The target was a transmembrane protein from Pseudomonadota, possibly a single domain of it.

Target sequence (residues named without a prefix): MHTRTKKILDFWFKETPPKKRFQRHKDFDALIKKNFLKDYELAGSNEYDDWQDSPLGSLALVILFDQFSRNMFRDDPKAFIQDHKARLIVNDSVYAGFLDEMDQDQRLFMILPLIHSEEITDHDMAYYLLDKFLKDHPGLISIKKSWKDHTLVIKKFHRYPHRNLVLVRKSTPEEIEFLAQPNSSW

Starting antibody Fv (heavy chain H: and light chain L:, each numbered sequentially): VH: EVQLVESGGGLVQPGGSLRLSCAASGFTFSDHLMNWVRQAPGKGLEWVGQIENKKFGSTTHYAESVKGRFTISRDDSKNSLYLQMNSLKTEDTAVYYCARTDKKTYNIDYWGQGTTVTVSS VL: DIVMTQTPLSLSVTPGQPASISCKSSQSLVNPGGIINLNWVLQKPGQSPQRLIYEASTRASGVPDRFSGSGSGTDFTLKISRVEAEDVGVYYCMQDGDLTTFGQGTKLEIK

Predicted starting complex, target first:
Amino acid sequence: MHTRTKKILDFWFKETPPKKRFQRHKDFDALIKKNFLKDYELAGSNEYDDWQDSPLGSLALVILFDQFSRNMFRDDPKAFIQDHKARLIVNDSVYAGFLDEMDQDQRLFMILPLIHSEEITDHDMAYYLLDKFLKDHPGLISIKKSWKDHTLVIKKFHRYPHRNLVLVRKSTPEEIEFLAQPNSSW
Amino acid sequence: EVQLVESGGGLVQPGGSLRLSCAASGFTFSDHLMNWVRQAPGKGLEWVGQIENKKFGSTTHYAESVKGRFTISRDDSKNSLYLQMNSLKTEDTAVYYCARTDKKTYNIDYWGQGTTVTVSS
Amino acid sequence: DIVMTQTPLSLSVTPGQPASISCKSSQSLVNPGGIINLNWVLQKPGQSPQRLIYEASTRASGVPDRFSGSGSGTDFTLKISRVEAEDVGVYYCMQDGDLTTFGQGTKLEIK
Repeated sequence: MHTRTKKILDFWFKETPPKKRFQRHKDFDALIKKNFLKDYELAGSNEYDDWQDSPLGSLALVILFDQFSRNMFRDDPKAFIQDHKARLIVNDSVYAGFLDEMDQDQRLFMILPLIHSEEITDHDMAYYLLDKFLKDHPGLISIKKSWKDHTLVIKKFHRYPHRNLVLVRKSTPEEIEFLAQPNSSW
Repeated sequence: EVQLVESGGGLVQPGGSLRLSCAASGFTFSDHLMNWVRQAPGKGLEWVGQIENKKFGSTTHYAESVKGRFTISRDDSKNSLYLQMNSLKTEDTAVYYCARTDKKTYNIDYWGQGTTVTVSS
Repeated sequence: DIVMTQTPLSLSVTPGQPASISCKSSQSLVNPGGIINLNWVLQKPGQSPQRLIYEASTRASGVPDRFSGSGSGTDFTLKISRVEAEDVGVYYCMQDGDLTTFGQGTKLEIK
């Protein structure tokens, strides 16, 4: 396993407490940026394409593009600009059988880019993969609840309204009303 | 055995300052996030703030009610947590608890016995 | 800030009878990884608070199985199947998903 792949995966899966992965903290964001911004840039320039030849290399790229991008680029369109690459890697990894070689926690993060998508067909694929690969996850019931809540937003608005300001998208009156309510962003 | 012992409470006038300490033992202090939680007389629990472990930069987070007035710090070599309280108000009168966040479950699992702060003219 | 609302604020229970405490949050406490950021804390008379239940339903070490937590999203419940004299105290729900906030507390007394 490549040294940088191991550092990314150890940081996220061994060194970062699970609850912290979903919290918004400026200094944690800065730590990720300090340690992994160069990896993100190299991955985005296709310097790490050969990481896709293995399950863990693919997972590390997904963490860079889908997770670390959001930590490093708060309130910035760059948080989302590589999401399409993450989803391509997910599709290729499923085709290659790589999820069979991952544990339940790794599988969760491999599938998550599909829930971050504003395309409903990606959500349909996420639920298919959840049923196939996450049935032994200790948090399965809660994951289903959380993902369903995300999908309901995409079904209603066909996008995530909380991204509108950052992406310079004009919110509809219905989206403005939604954004004023609790549970309107993730 | 996990132990958290607060000290430094007392009587102070409004506008004054006070520094609380919490001595920790029975665990690797430097691995844990630490919290201050307070309880005004006859009232419920109110979280004051948290300081992260060294690995995550010892970053502090505060309740809005104390931001700018209170400062949390830690000294890992002394297994000690501190709360510097400035510009004290009568509303700050409370028992102050030191509380540990478990490194695996990432929620508060142990509480100290508390130290009493009274802000009165 | 996430507001935590407990009901009732006071309970008086005959020993051996069940008790139920409700906690509602102003926002969902479930994250995309399936973690529920809801905890229950007990403060017995004259004592410091102690962890009772974490992640909505997991009993802390040493907590009797007559205590159970349930719920997801914004609605949570703590149940005591058979109240004992040692269960007296104030019960708090607590969220730790975005900073930390407590409910108002529910005082449990024995009739």

All structures and changes in binding described here were predicted by computation, and none was measured.

## Step 1: L:Asn31Ala/L:Asn37Phe

In CDR-L1, L:Asn31 lay against Phe22 and made a backbone hydrogen bond to Ser146, while L:Asn37 only grazed Lys19. With alanine and phenylalanine in their places, predicted affinity was far higher, and this became the baseline.

L:Ala31 kept the Phe22 contact without the hydrogen bond, and L:Phe37 rested on Lys19, Phe22 and Gln23. Nearby, L:Ile35 reached Phe22 and L:Asp96 gained a backbone hydrogen bond to Gln23, although the H:Lys55 salt bridge to Glu15 was lost. The added aromatic packing probably helped, but neither substitution was made alone.

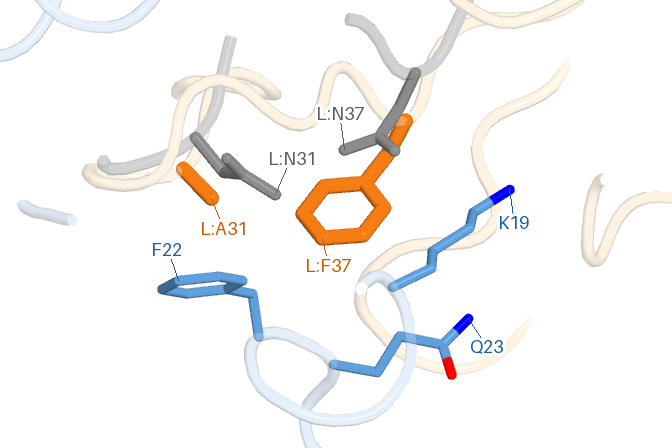
L:Asn31Ala/L:Asn37Phe, with old side chains gray, new ones orange, and target residues Lys19, Phe22 and Gln23 blue. Each close-up shows one of several predicted models, with close polar atoms joined by dashes; a bond that most other predictions lack is treated as absent in the text.

## Step 2: L:Phe37Ser

Serine replaced the ring lying on Lys19, Phe22 and Gln23. The variant came out far behind in the prediction and was dropped. It could not be placed reliably on the target, perhaps because a small polar group cannot cover that patch.

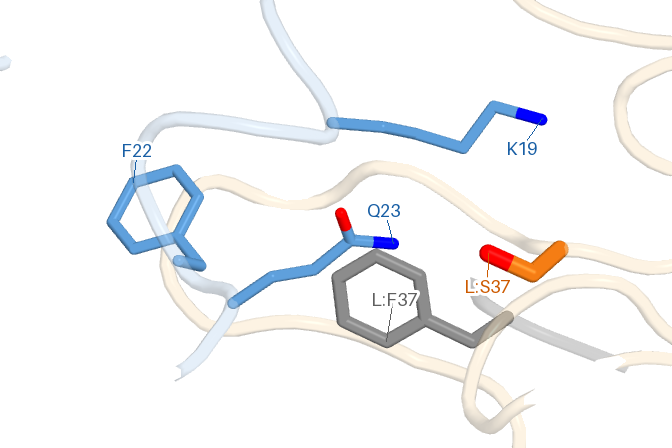
L:Phe37Ser with the target's Lys19, Phe22 and Gln23.

## Step 3: L:Gly97Leu

L:Gly97 in CDR-L3, which brushed Gln23 and Arg24, became leucine. Predicted affinity was essentially unchanged, and glycine stayed. Leucine only skimmed those residues and Phe22, apparently finding no pocket to fill.

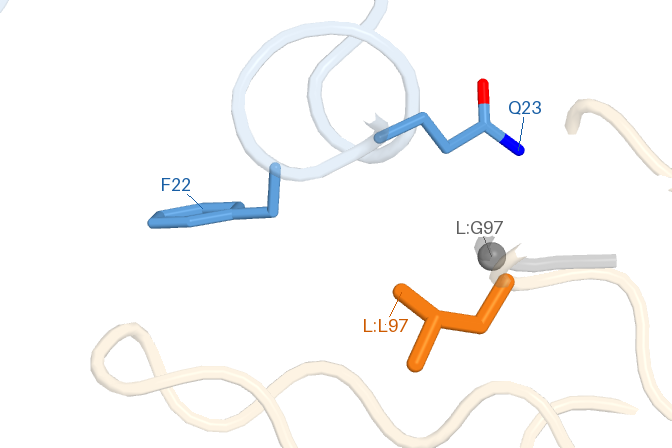
L:Gly97Leu beside the target's Phe22 and Gln23.

## Step 4: H:Thr59Arg

Arginine replaced a CDR-H2 threonine that sat against Asp27. The modelled interaction got weaker, so the baseline stood. H:Arg59 reached Leu31 and hydrogen-bonded to the Glu15 backbone, but brought its positive charge close to Lys20, which lost its packing with H:Phe56 and H:Tyr106. Repulsion plausibly outweighed the new contacts.

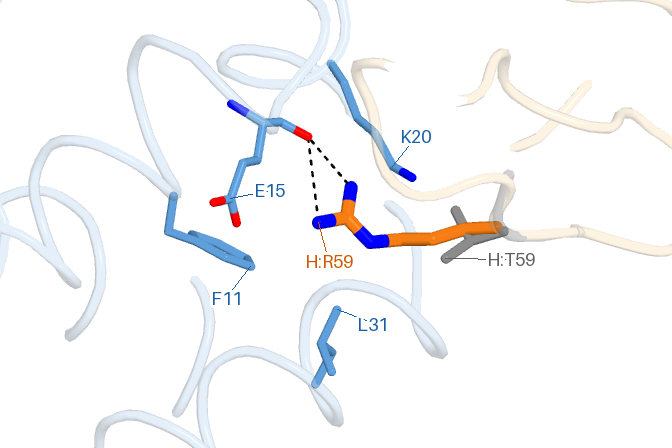
H:Thr59Arg with the target's Phe11, Glu15, Lys20 and Leu31, the old binder superimposed on the new pose.

## Step 5: L:Phe37Lys/L:Asp98Gly

Lysine replaced the ring on Lys19, Phe22 and Gln23, and glycine replaced a CDR-L3 aspartate at the edge of Arg24. The pair was computed to be strongly unfavorable and was discarded. No dependable pose emerged. Losing the ring and adding a positive charge near Lys19 may have been responsible, though the glycine's share is unknown.

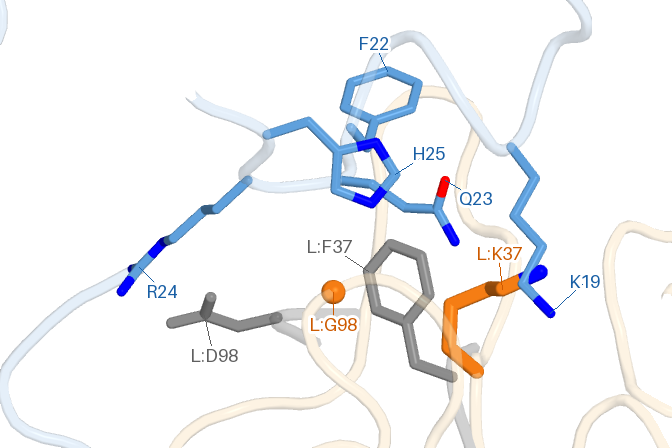
L:Phe37Lys/L:Asp98Gly laid onto the baseline pose, with the target's Lys19, Phe22, Gln23, Arg24 and His25.

## Step 6: H:Lys103Glu

This substitution reversed the charge of a CDR-H3 residue with no consistent target contact. It came out ahead in the prediction and entered the baseline. Glutamate made no lasting contact either, so contacts do not explain the gain. Longer-range attraction to the lysine-rich stretch around Lys19 is one possibility.

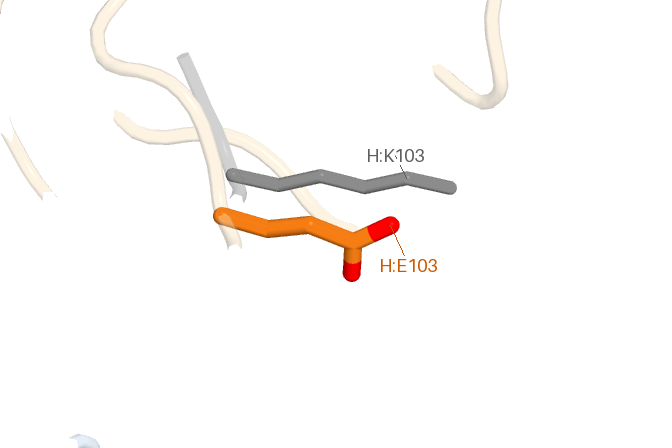
H:Lys103Glu, with no target residue near enough to draw.

## Step 7: L:Phe37Ala

The side chain covering Lys19, Phe22 and Gln23 was trimmed to a methyl group. Predicted affinity was much lower, and phenylalanine was retained. The binding pose became uncertain, as with serine, suggesting that the missing ring mattered more than the replacement's polarity.

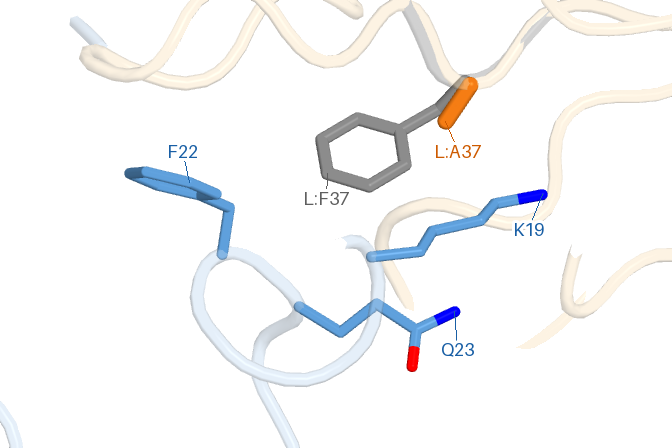
L:Phe37Ala laid onto the baseline pose, with the target's Lys19, Phe22 and Gln23.

## Step 8: L:Gly34Asn

Asparagine replaced a CDR-L1 glycine that lightly touched Ser142 and Ile143. The modelled interaction got much weaker, and the substitution was rejected. L:Asn34 pressed against Gly139 and Ile143, but two backbone hydrogen bonds disappeared: L:Pro32 to Trp147, and L:Ala31 to Ser146, which the baseline had by then regained. Making room for a side chain probably displaced the loop.

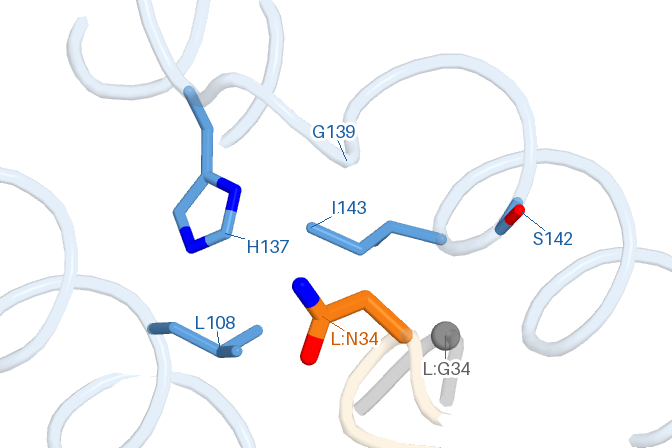
L:Gly34Asn among the target's Leu108, His137, Gly139, Ser142 and Ile143.

## Step 9: L:Gly33Trp

The adjacent glycine, in faint contact with Phe22, Leu108 and Ile143, became tryptophan. In the prediction this fell far behind the baseline, which was kept. The indole packed against all three, plus Leu112, Ser146 and Trp147. However, the same two backbone hydrogen bonds were lost, and L:Pro32 left His150. The extra packing seems to have cost the loop its seating on the helix.

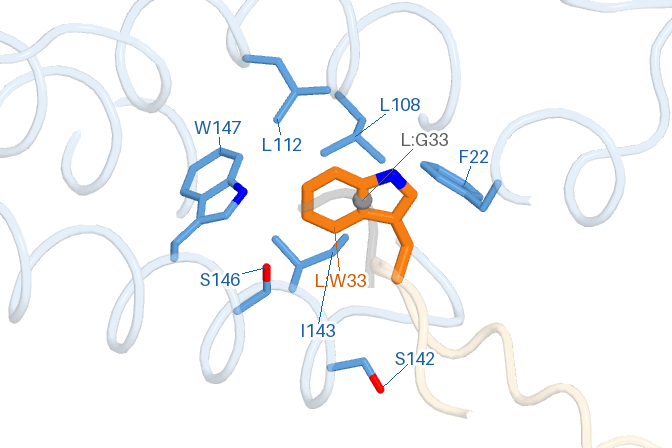
L:Gly33Trp among the target's Phe22, Leu108, Leu112, Ile143, Ser146 and Trp147.

## Step 10: L:Phe37Trp

A larger aromatic replaced the phenylalanine on Lys19, Phe22 and Gln23. It was computed to be highly unfavorable and was set aside. With no trustworthy pose, the cause is uncertain, but the failures of both smaller and larger residues suggest a site closely matched to a phenyl ring.

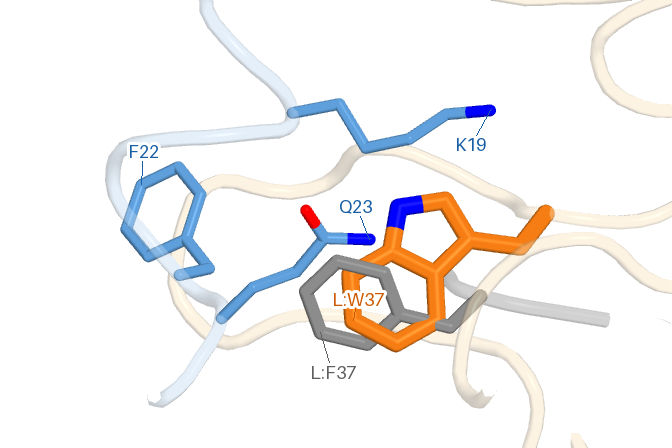
L:Phe37Trp with the target's Lys19, Phe22 and Gln23.

## Step 11: L:Asn39His

Histidine replaced a CDR-L1 asparagine that just reached Lys19. The prediction was about level, leaving the baseline unchanged. L:His39 hydrogen-bonded to Lys19, while H:Tyr106 lost packing with Lys20 and Gln23, so the effects may have cancelled.

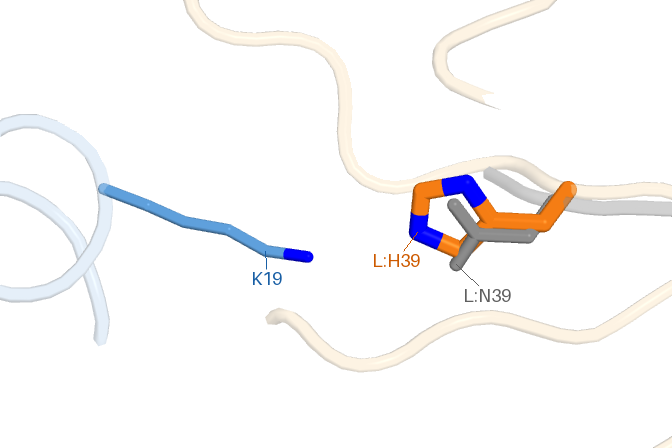
L:Asn39His beside the target's Lys19.

## Step 12: L:Pro32Asp

L:Pro32, which lay against Phe22 and His150 and made a backbone hydrogen bond to Trp147, became aspartate. The modelled interaction got stronger, giving a new baseline.

L:Asp32 preserved the Trp147 bond, contacted Leu112 and hydrogen-bonded to His116, while L:Gly34 gained a backbone hydrogen bond to Ser142. A carboxylate is a good acceptor for histidine, and here it apparently added an anchor without unseating the loop.

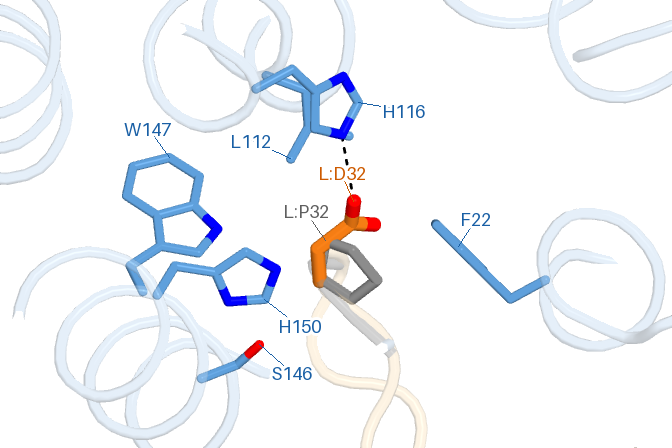
L:Pro32Asp among the target's Phe22, Leu112, His116, Ser146, Trp147 and His150.

## Step 13: H:Asn107Thr

In CDR-H3, an asparagine grazing Lys19 became threonine. Predicted affinity hardly moved, and asparagine remained. Threonine was equally peripheral, and the loss of H:Lys55 packing against Glu15 seemed to matter little.

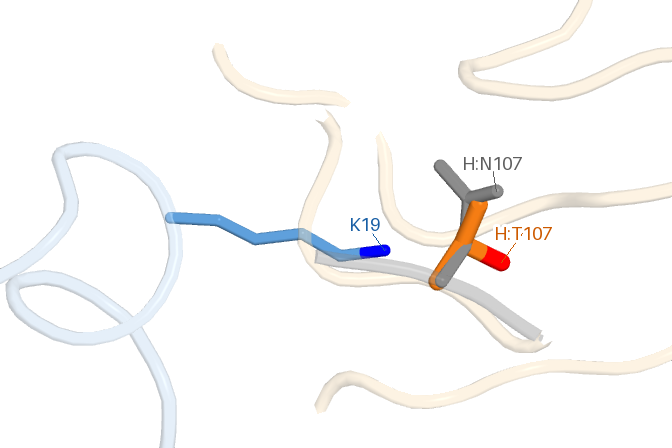
H:Asn107Thr near the target's Lys19.

## Step 14: H:Thr105Asp

Aspartate replaced another CDR-H3 residue on the fringe of Lys19. The substitution was computed to be roughly neutral and was not kept. H:Asn107 gained a hydrogen bond to Lys19 and H:Lys55 lost its Glu15 packing. The aspartate itself formed no salt bridge, presumably being poorly placed for one.

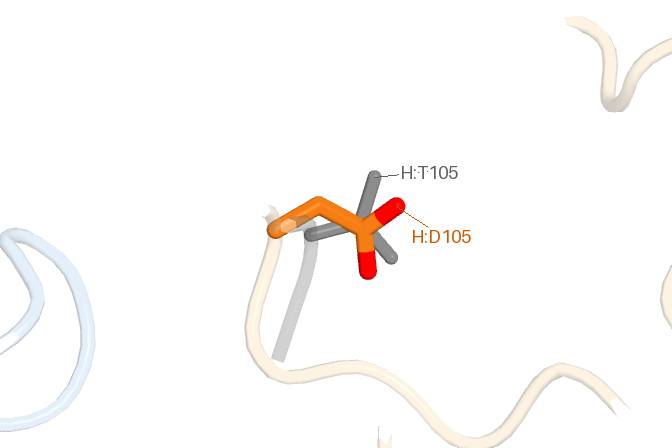
H:Thr105Asp, with no target residue within drawing range.

## Step 15: L:Gly33Ala

A methyl group was added to the glycine skirting Phe22, Leu108 and Ile143. The modelled interaction stayed about as strong, so glycine was retained. L:Ala33 met Phe22, while L:Asp32 lost its Leu112 contact. Unlike tryptophan, alanine spared the backbone hydrogen bonds, which may explain why it was tolerated.

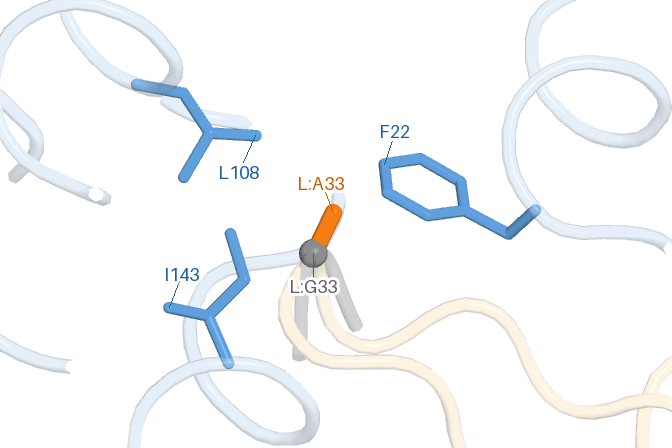
L:Gly33Ala with the target's Phe22, Leu108 and Ile143.

## Step 16: H:Asn53Lys/L:Leu99Tyr

Lysine replaced a CDR-H2 asparagine without stable target contacts, and tyrosine replaced a CDR-L3 leucine that brushed Arg24. Predicted affinity was higher, and both joined the baseline.

H:Lys53 only grazed Glu15 and Pro17. L:Tyr99 lay against His25 and hydrogen-bonded to the Asp27 side chain and the backbones of Lys26 and Asp27. Elsewhere, H:Phe56 gained Glu15, while H:Lys55, H:His61 and H:Tyr106 gave up some contact. The tyrosine's ring and hydroxyl offer the likelier explanation, but the substitutions were not separated.

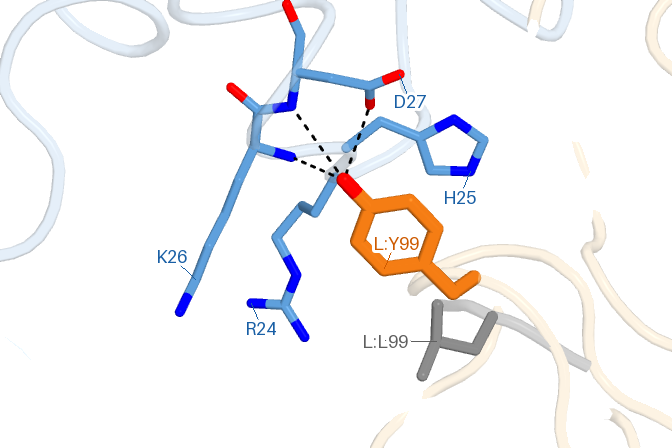
L:Leu99Tyr with the target's Arg24, His25, Lys26 and Asp27.

## The resulting design

The best design combined H:Asn53Lys/H:Lys103Glu with L:Asn31Ala/L:Pro32Asp/L:Asn37Phe/L:Leu99Tyr. Its interface was modelled with confidence, and its predicted affinity was far above that of the start.

Final sequence: VH: EVQLVESGGGLVQPGGSLRLSCAASGFTFSDHLMNWVRQAPGKGLEWVGQIEKKKFGSTTHYAESVKGRFTISRDDSKNSLYLQMNSLKTEDTAVYYCARTDEKTYNIDYWGQGTTVTVSS VL: DIVMTQTPLSLSVTPGQPASISCKSSQSLVADGGIIFLNWVLQKPGQSPQRLIYEASTRASGVPDRFSGSGSGTDFTLKISRVEAEDVGVYYCMQDGDYTTFGQGTKLEIK

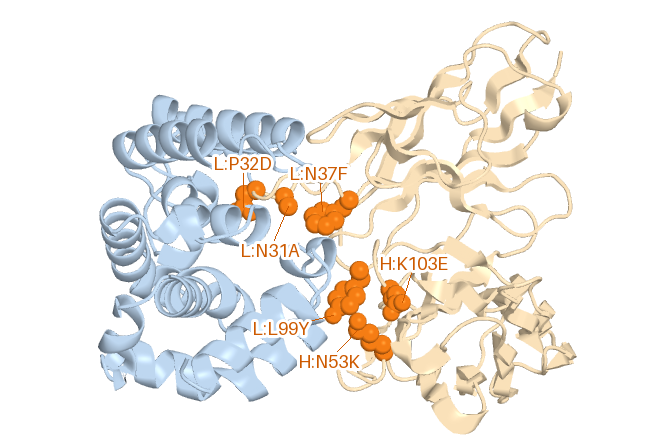
The whole final complex, with the target pale blue, the binder pale orange and side chains differing from the start as orange spheres.

## What this target wants

The predictions favored phenylalanine at L:37, against Lys19, Phe22 and Gln23. They also favored a compact CDR-L1 tip, with L:Ala31, L:Asp32 and L:Gly34 making backbone hydrogen bonds to Ser146, Trp147 and Ser142, the aspartate engaging His116, and glycine or alanine at L:33. Tyrosine at L:99, introduced together with H:Lys53, appeared to suit the His25 to Asp27 stretch.

Around the target's Lys19 and Lys20, the models retained salt bridges from L:Asp96 and H:Glu52 and aromatic packing from H:Tyr106 and H:Phe56, and they preferred glutamate to lysine at H:103. They disfavored every tested replacement of L:Phe37, arginine at H:59 near Lys20, and bulk at L:33 or L:34 that gained side-chain contacts while losing backbone hydrogen bonds.